# Designing an antibody Fv against a Streptomyces helix-turn-helix domain-containing protein

Target (residues unprefixed): MPSDDHLSALVEHHRREVGNRLRRLRTEAGLSQMALADRAGLDHRTISRCENGHRAVSIDILVRLSYALGIQPWQLLHDADTP

Starting Fv (heavy chain H:, light chain L:, each numbered sequentially): VH: QVQLQESGPGLVKPSETLSLTCTVSGGSISDLFYAWGWIRQPPGKGLEWIGSIRHSLPPDYNPSLKSRVTISVDTSKNQFSLKMNSMTAADTAVYYCARLKLNFSFSPEDDTGPHFDYWGQGTLVTVSS VL: QSALTQPPSVSGAPGQRVAISCTGSSAYIGASNYVHWYQQLPRTAPKLLIYGNNKRPSGVPDRFSGSQSGTSASLVITGLQPEDEADYFCQSTYRPLFISVFGTGTKVTVL

Backbone model:
Amino acid sequence: MPSDDHLSALVEHHRREVGNRLRRLRTEAGLSQMALADRAGLDHRTISRCENGHRAVSIDILVRLSYALGIQPWQLLHDADTP
Amino acid sequence: QVQLQESGPGLVKPSETLSLTCTVSGGSISDLFYAWGWIRQPPGKGLEWIGSIRHSLPPDYNPSLKSRVTISVDTSKNQFSLKMNSMTAADTAVYYCARLKLNFSFSPEDDTGPHFDYWGQGTLVTVSS
Amino acid sequence: QSALTQPPSVSGAPGQRVAISCTGSSAYIGASNYVHWYQQLPRTAPKLLIYGNNKRPSGVPDRFSGSQSGTSASLVITGLQPEDEADYFCQSTYRPLFISVFGTGTKVTVL
Repeated sequence: MPSDDHLSALVEHHRREVGNRLRRLRTEAGLSQMALADRAGLDHRTISRCENGHRAVSIDILVRLSYALGIQPWQLLHDADTP
Repeated sequence: QVQLQESGPGLVKPSETLSLTCTVSGGSISDLFYAWGWIRQPPGKGLEWIGSIRHSLPPDYNPSLKSRVTISVDTSKNQFSLKMNSMTAADTAVYYCARLKLNFSFSPEDDTGPHFDYWGQGTLVTVSS
Repeated sequence: QSALTQPPSVSGAPGQRVAISCTGSSAYIGASNYVHWYQQLPRTAPKLLIYGNNKRPSGVPDRFSGSQSGTSASLVITGLQPEDEADYFCQSTYRPLFISVFGTGTKVTVL
């Protein structure tokens, strides 16, 4: 419990950061979660769970989302808007 | 080497619909590393992006033209097409098709952004009665 | 409402250096958006000259170079030659909307 809580907190932090970037980029594209899911060939609940940090964005999901949004994979992993 | 060739009428009457086709050779229109675009240039003026289409996605359109533009793909003929409704004299231009190079990068340092690496020769479309 | 603005014209004598600016908002020129340059010789289709801010396709001479800083990009031609007389356009694609925009264009005149 104590040592696993440390790594779990780190994982939760990074899931939340990726989820926040996904929500921002999707909203900037003018897409609903369902519309993005349809473009990416994913279940719309997968988008919601990824955005809320409740589902890991695997490499497969990352590539599908990047293509569907017209972005690069690094843009979900890196905050280019923080100078 | 990929080549793009525009085809369609050179003269369109006011209020009618322009229909152009771009034939792609030396490469596949279904290649996920590319998108396919239409750009126009009124005589003596600059370039205006009309729209582009990525494989299996809805087209992306210039917001100022979106209401009257349709881009479509025919994979069996390796072609993509432009339809533009309600043509006016202001739509007289050279129309180009072009290939948009996509890249997918996990590093910002390797990102180059989408760019038009091959262009057709262009076709003049005149809107006149 | 031009998203990318260029000077209408620049000129130089053969052998000189000319620079062409391309300015826009952070939506089009910035950390996650890259600028590309096209050369359009008279009565021809545009040709890719520079991509990804500063990269040259094969066959483009190294006297053409590009750079980007802040919300501005620049194309530099050193050793200006008569065949460089053309129109030059910058371009970027705003992501994630995937909207491409061309600059207003610059005519380069060789004196």

All structures and outcomes here are model predictions, plausible but never measured.

## H:S56L

Problem: H:S56, in CDR-H2, makes no steady target contact. What does leucine do here?

Solution: The replacement is predicted to be tolerated. Leucine also finds no steady partner, which probably explains the indifference. The parent sequence, meaning the best design so far, stays unchanged.

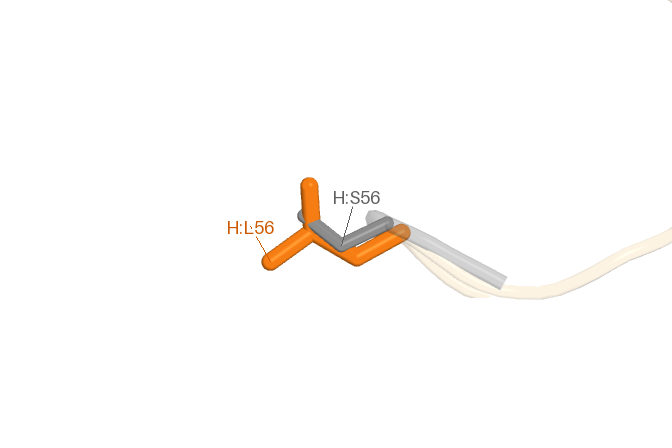
H:S56L, with no target residue near enough to draw; close-ups show old side chains gray, new ones orange and target residues blue. Each close-up shows one of several predicted models, with close polar atoms joined by dashes; the description keeps to bonds found in a majority of the models.

## L:L97N

Problem: L:L97, in CDR-L3, packs against A29. How does polar asparagine compare?

Solution: Predicted affinity is about the same, and the parent stays. Asparagine only grazes E28 and A29, while H:F104 gains S66. The leucine's packing seems dispensable.

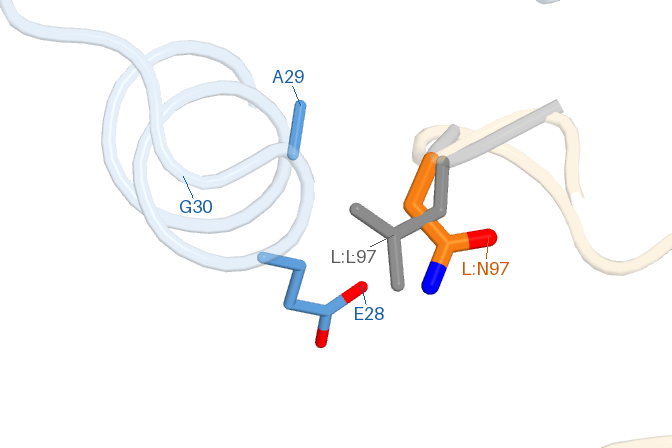
L:L97N with target E28, A29 and G30.

## H:L57R/H:F106G/L:Y34V

Problem: H:L57 rests on R39 and Y67, H:F106 in CDR-H3 covers L62 and P73, and L:Y34 brushes W74. What follows from replacing all three?

Solution: Predicted binding is far weaker, and the mutant is dropped. The model cannot place it confidently. Arginine may repel R39, and glycine removes a hydrophobic ring, but neither effect is isolated.

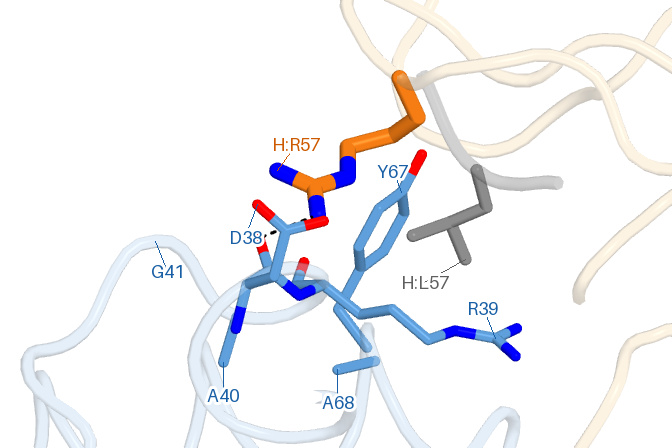
H:L57R with target D38, R39, A40, G41, Y67 and A68.

## H:S107F

Problem: H:S107 lightly touches W74. What happens with an aromatic ring here?

Solution: Predicted affinity hardly moves, so the parent stays. Phenylalanine only skims W74, apparently adding little packing, and L:R95 loses G70.

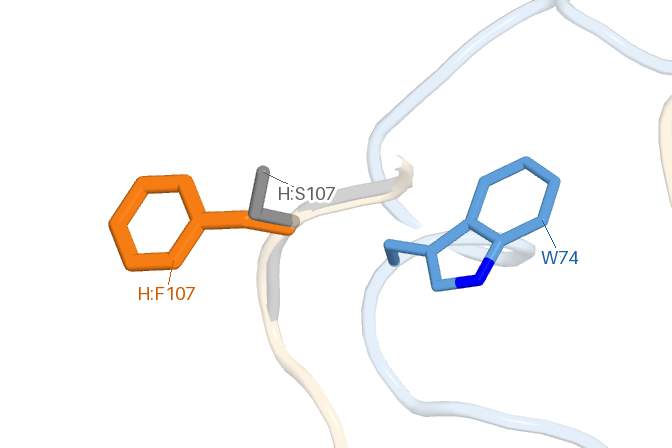
H:S107F with target W74.

## H:L57G

Problem: H:L57 packs against R39 and Y67. What if its side chain is removed?

Solution: This is predicted to be tolerated, leaving the parent in place. Glycine makes no steady contact, H:H55 loses its hydrogen bond to Y67, and L:R95 leaves G70 and I71. New packing, of H:R54 on Y67 and H:F104 on V63 and S66, may compensate.

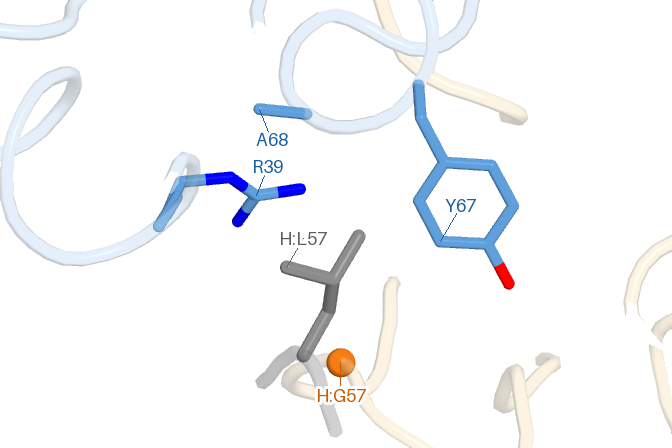
H:L57G with target R39, Y67 and A68.

## H:S107I/H:P108E/L:A31I

Problem: H:S107 grazes W74, H:P108 lies against W74 and H78, and L:A31 brushes W74 and A80. How does this mutant fare?

Solution: Predicted binding is essentially unchanged, and the parent stays. H:I107 still grazes W74, H:E108 keeps W74 but loses H78, and L:I31 packs against A80. Gains and losses may cancel.

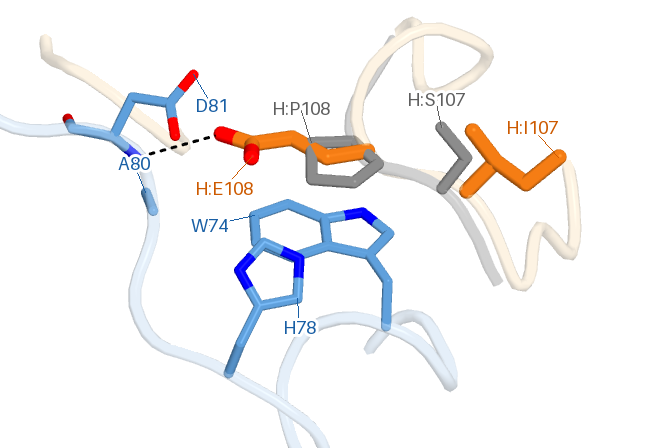
H:P108E and H:S107I with target W74, H78, A80 and D81.

## L:S32G

Problem: L:S32, in CDR-L1, sits against W74. Does its side chain matter?

Solution: The mutant is expected to bind about as well and is not kept. Glycine only brushes W74, Q75 and A80, suggesting that the serine contributes little.

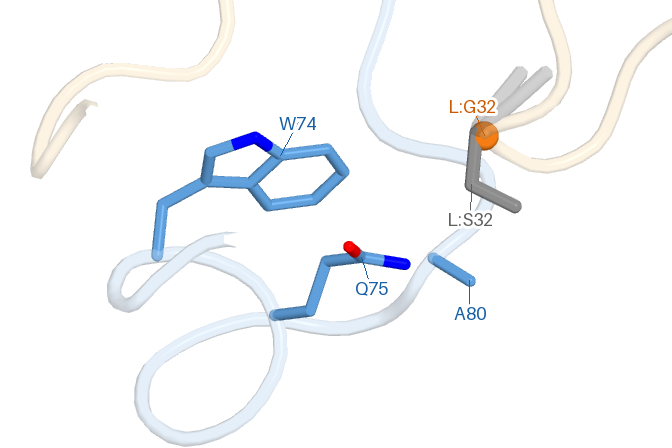
L:S32G with target W74, Q75 and A80.

## H:S105A/H:F106D/L:R95M

Problem: H:S105 makes backbone hydrogen bonds with Q72 and W74, H:F106 covers L62 and P73, and L:R95 packs against G70 and I71. What do these replacements do?

Solution: Together they are predicted to be severely damaging, so the parent stays. No reliable binding position emerges. Aspartate's charge would poorly suit the nonpolar L62 and P73, though the other replacements may contribute.

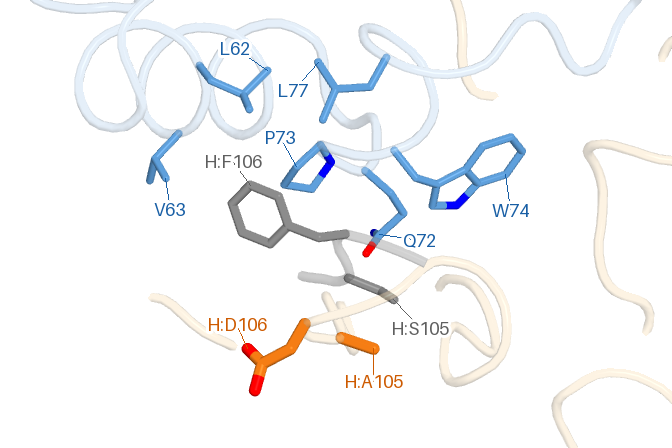
H:F106D and H:S105A, laid onto the parent's pose, with target L62, V63, Q72, P73, W74 and L77.

## H:F104V/H:F106L/L:A31I

Problem: H:F104 packs against Y67 and makes a backbone hydrogen bond with Q72, H:F106 covers L62 and P73, and L:A31 brushes W74 and A80. How do aliphatic replacements compare?

Solution: Predicted affinity decreases, and the mutant is discarded. H:V104 and H:L106 pack only against P73, and L:I31 grazes A80. The smaller heavy-chain residues probably fall short of Y67 and L62, but their effects cannot be separated.

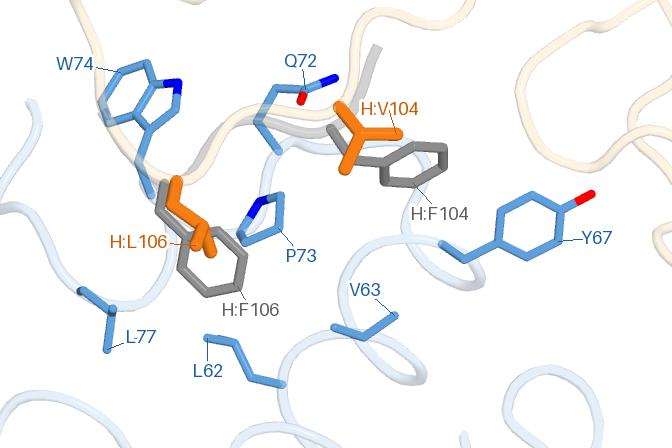
H:F106L and H:F104V with target L62, V63, Y67, Q72, P73, W74 and L77.

## H:L57Q

Problem: H:L57 rests on R39 and Y67. What does a neutral amide do there?

Solution: Predicted binding is stronger, and this mutant becomes the parent sequence. Glutamine keeps the Y67 packing and hydrogen-bonds to the R39 backbone. That bond, unavailable to leucine's side chain, is a likely reason. Elsewhere, H:F104 gains V63 and S66, L:L97 pairs backbones with L69, and L:R95 loses G70.

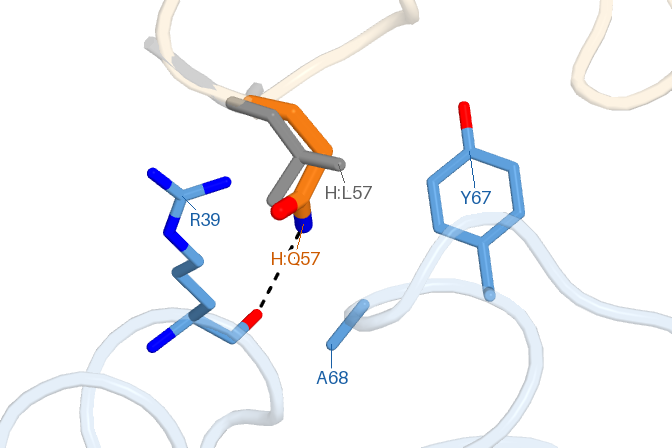
H:L57Q with target R39, Y67 and A68.

## H:L32F/H:F104L/L:R95A

Problem: In the new parent, H:L32 in CDR-H1 touches Y67, H:F104 spans V63, S66, Y67 and P73, and L:R95 lies against I71. What is the combined effect?

Solution: The combination is predicted to be advantageous and becomes the parent sequence, retaining H:Q57. H:F32 and H:L104 pack against Y67, and L:A95 keeps I71. Backbone hydrogen bonds to Q72 appear at H:L102 and H:L104 and disappear at H:N103. H:F106 gains V63, and L:L97 pairs backbones with G70 while losing its L69 packing. The loops may settle more closely, but no single replacement can take the credit.

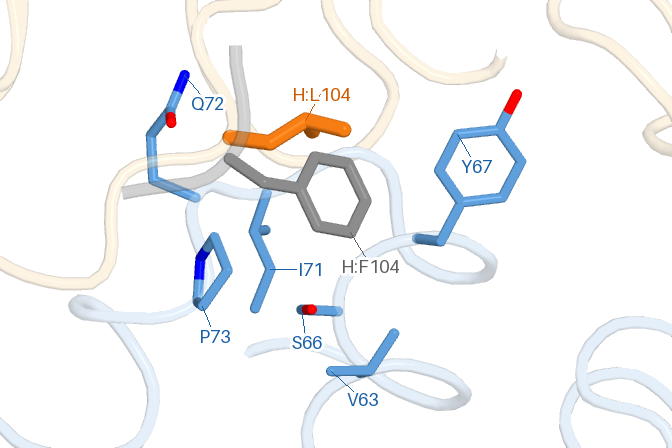
H:F104L with target V63, S66, Y67, I71, Q72 and P73.

## H:D111Y

Problem: H:D111, in CDR-H3, packs against Q72 and W74 and hydrogen-bonds to W74. How does tyrosine compare?

Solution: Predicted affinity decreases sharply, so the parent stays. Tyrosine keeps the packing but loses the hydrogen bond. Despite some new contacts elsewhere, the H:S105–W74 and H:L102–Q72 backbone bonds also vanish, as does H:P108's contact with H78. Aspartate probably accepts a bond from the indole NH, helping hold the loop in place.

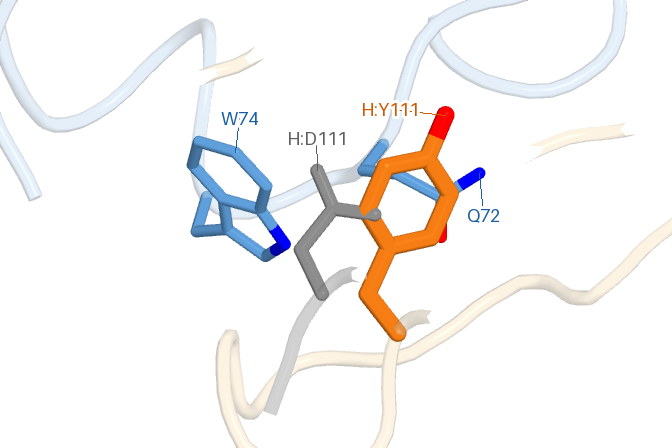
H:D111Y with target Q72 and W74.

## L:P96M

Problem: L:P96, in CDR-L3, packs against E28 and A29. What does a longer, flexible side chain do?

Solution: The mutant is expected to be a weaker binder and is dropped. Methionine keeps those contacts and adds L25, so contacts alone do not explain the result. Proline's rigidity may help shape the loop.

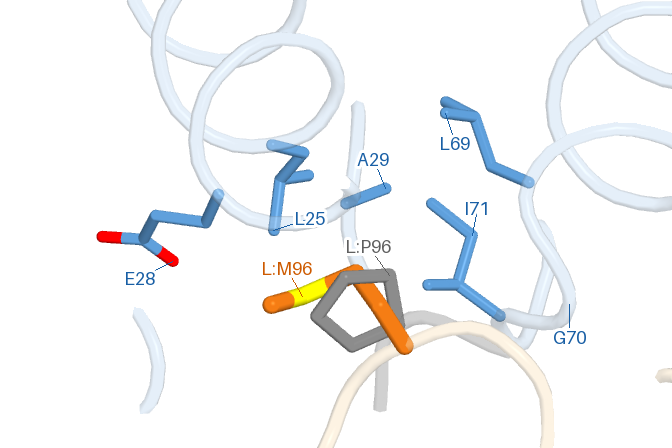
L:P96M with target L25, E28, A29, L69, G70 and I71.

## H:S105Y/H:D111T/L:L97A

Problem: H:S105 bonds to Q72 and W74, H:D111 packs against both and bonds to W74, and L:L97 touches A29 and pairs backbones with L69 and G70. What happens when all three change?

Solution: Predicted binding is much weaker, and the parent stays. H:Y105 and H:T111 keep only Q72, while L:A97 loses its backbone pairing and merely grazes E28 and A29. Losing the W74 bonds echoes H:D111Y and may be one cause.

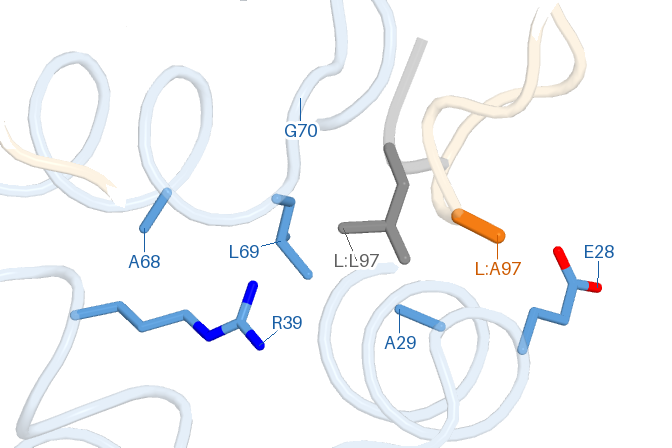
L:L97A with target E28, A29, R39, A68, L69 and G70.

## H:S105L/H:D111M/L:P96F

Problem: H:S105 and H:D111 engage Q72 and W74, while L:P96 rests on E28 and A29. How do larger hydrophobic residues fare?

Solution: They are predicted to be very damaging and are not kept. H:L105 only brushes W74, H:M111 packs there without a hydrogen bond, and H:L104 loses its Q72 bond. L:F96 adds L25. Hydrophobic bulk seems a poor substitute for this polar network, although individual effects remain unresolved.

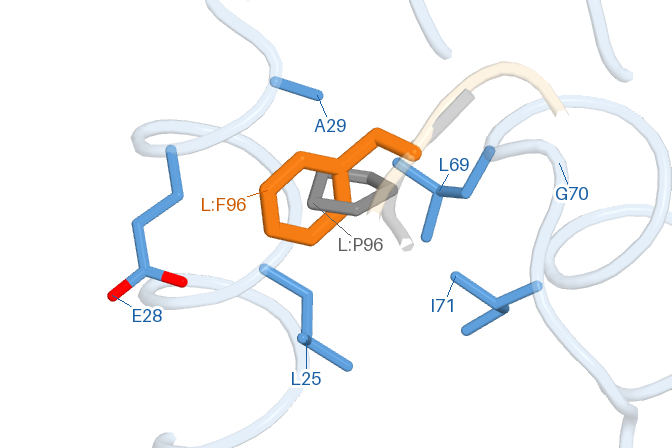
L:P96F with target L25, E28, A29, L69, G70 and I71.

## What the predictions favor

The best design carries H:L32F/H:L57Q/H:F104L/L:R95A. It has a confidently modelled interface and is expected to be a much stronger binder than the start.

Final Fv: VH: QVQLQESGPGLVKPSETLSLTCTVSGGSISDFFYAWGWIRQPPGKGLEWIGSIRHSQPPDYNPSLKSRVTISVDTSKNQFSLKMNSMTAADTAVYYCARLKLNLSFSPEDDTGPHFDYWGQGTLVTVSS VL: QSALTQPPSVSGAPGQRVAISCTGSSAYIGASNYVHWYQQLPRTAPKLLIYGNNKRPSGVPDRFSGSQSGTSASLVITGLQPEDEADYFCQSTYAPLFISVFGTGTKVTVL

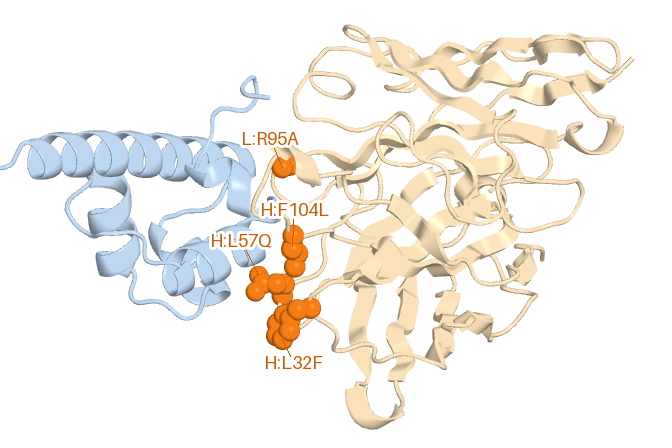
The final complex, with the target pale blue, the binder pale orange and side chains changed from the start as orange spheres.

The predictions favor a CDR-H3 that hydrogen-bonds along Q72 and W74, through the backbone at H:L102, H:L104 and H:S105 and through aspartate at H:111, the position with the clearest evidence. Small serine at H:105 and aromatic H:F106 over L62, V63 and P73 also look worth keeping, though both are only ever replaced in combinations.

Around Y67, they favor hydrophobic packing from H:F32 and H:L104, with neutral glutamine at H:57 reaching the R39 backbone. In CDR-L3, they favor proline at L:96 against E28 and A29, with the backbone of L:L97 and L:F98 following L69 and G70; alanine suffices at L:95. H:56, H:107 and L:32 appear more forgiving.

The predictions argue against trading the W74 hydrogen bonds or L:P96 for bulk and, less certainly, against shrinking or charging H:106 or adding positive charge beside R39.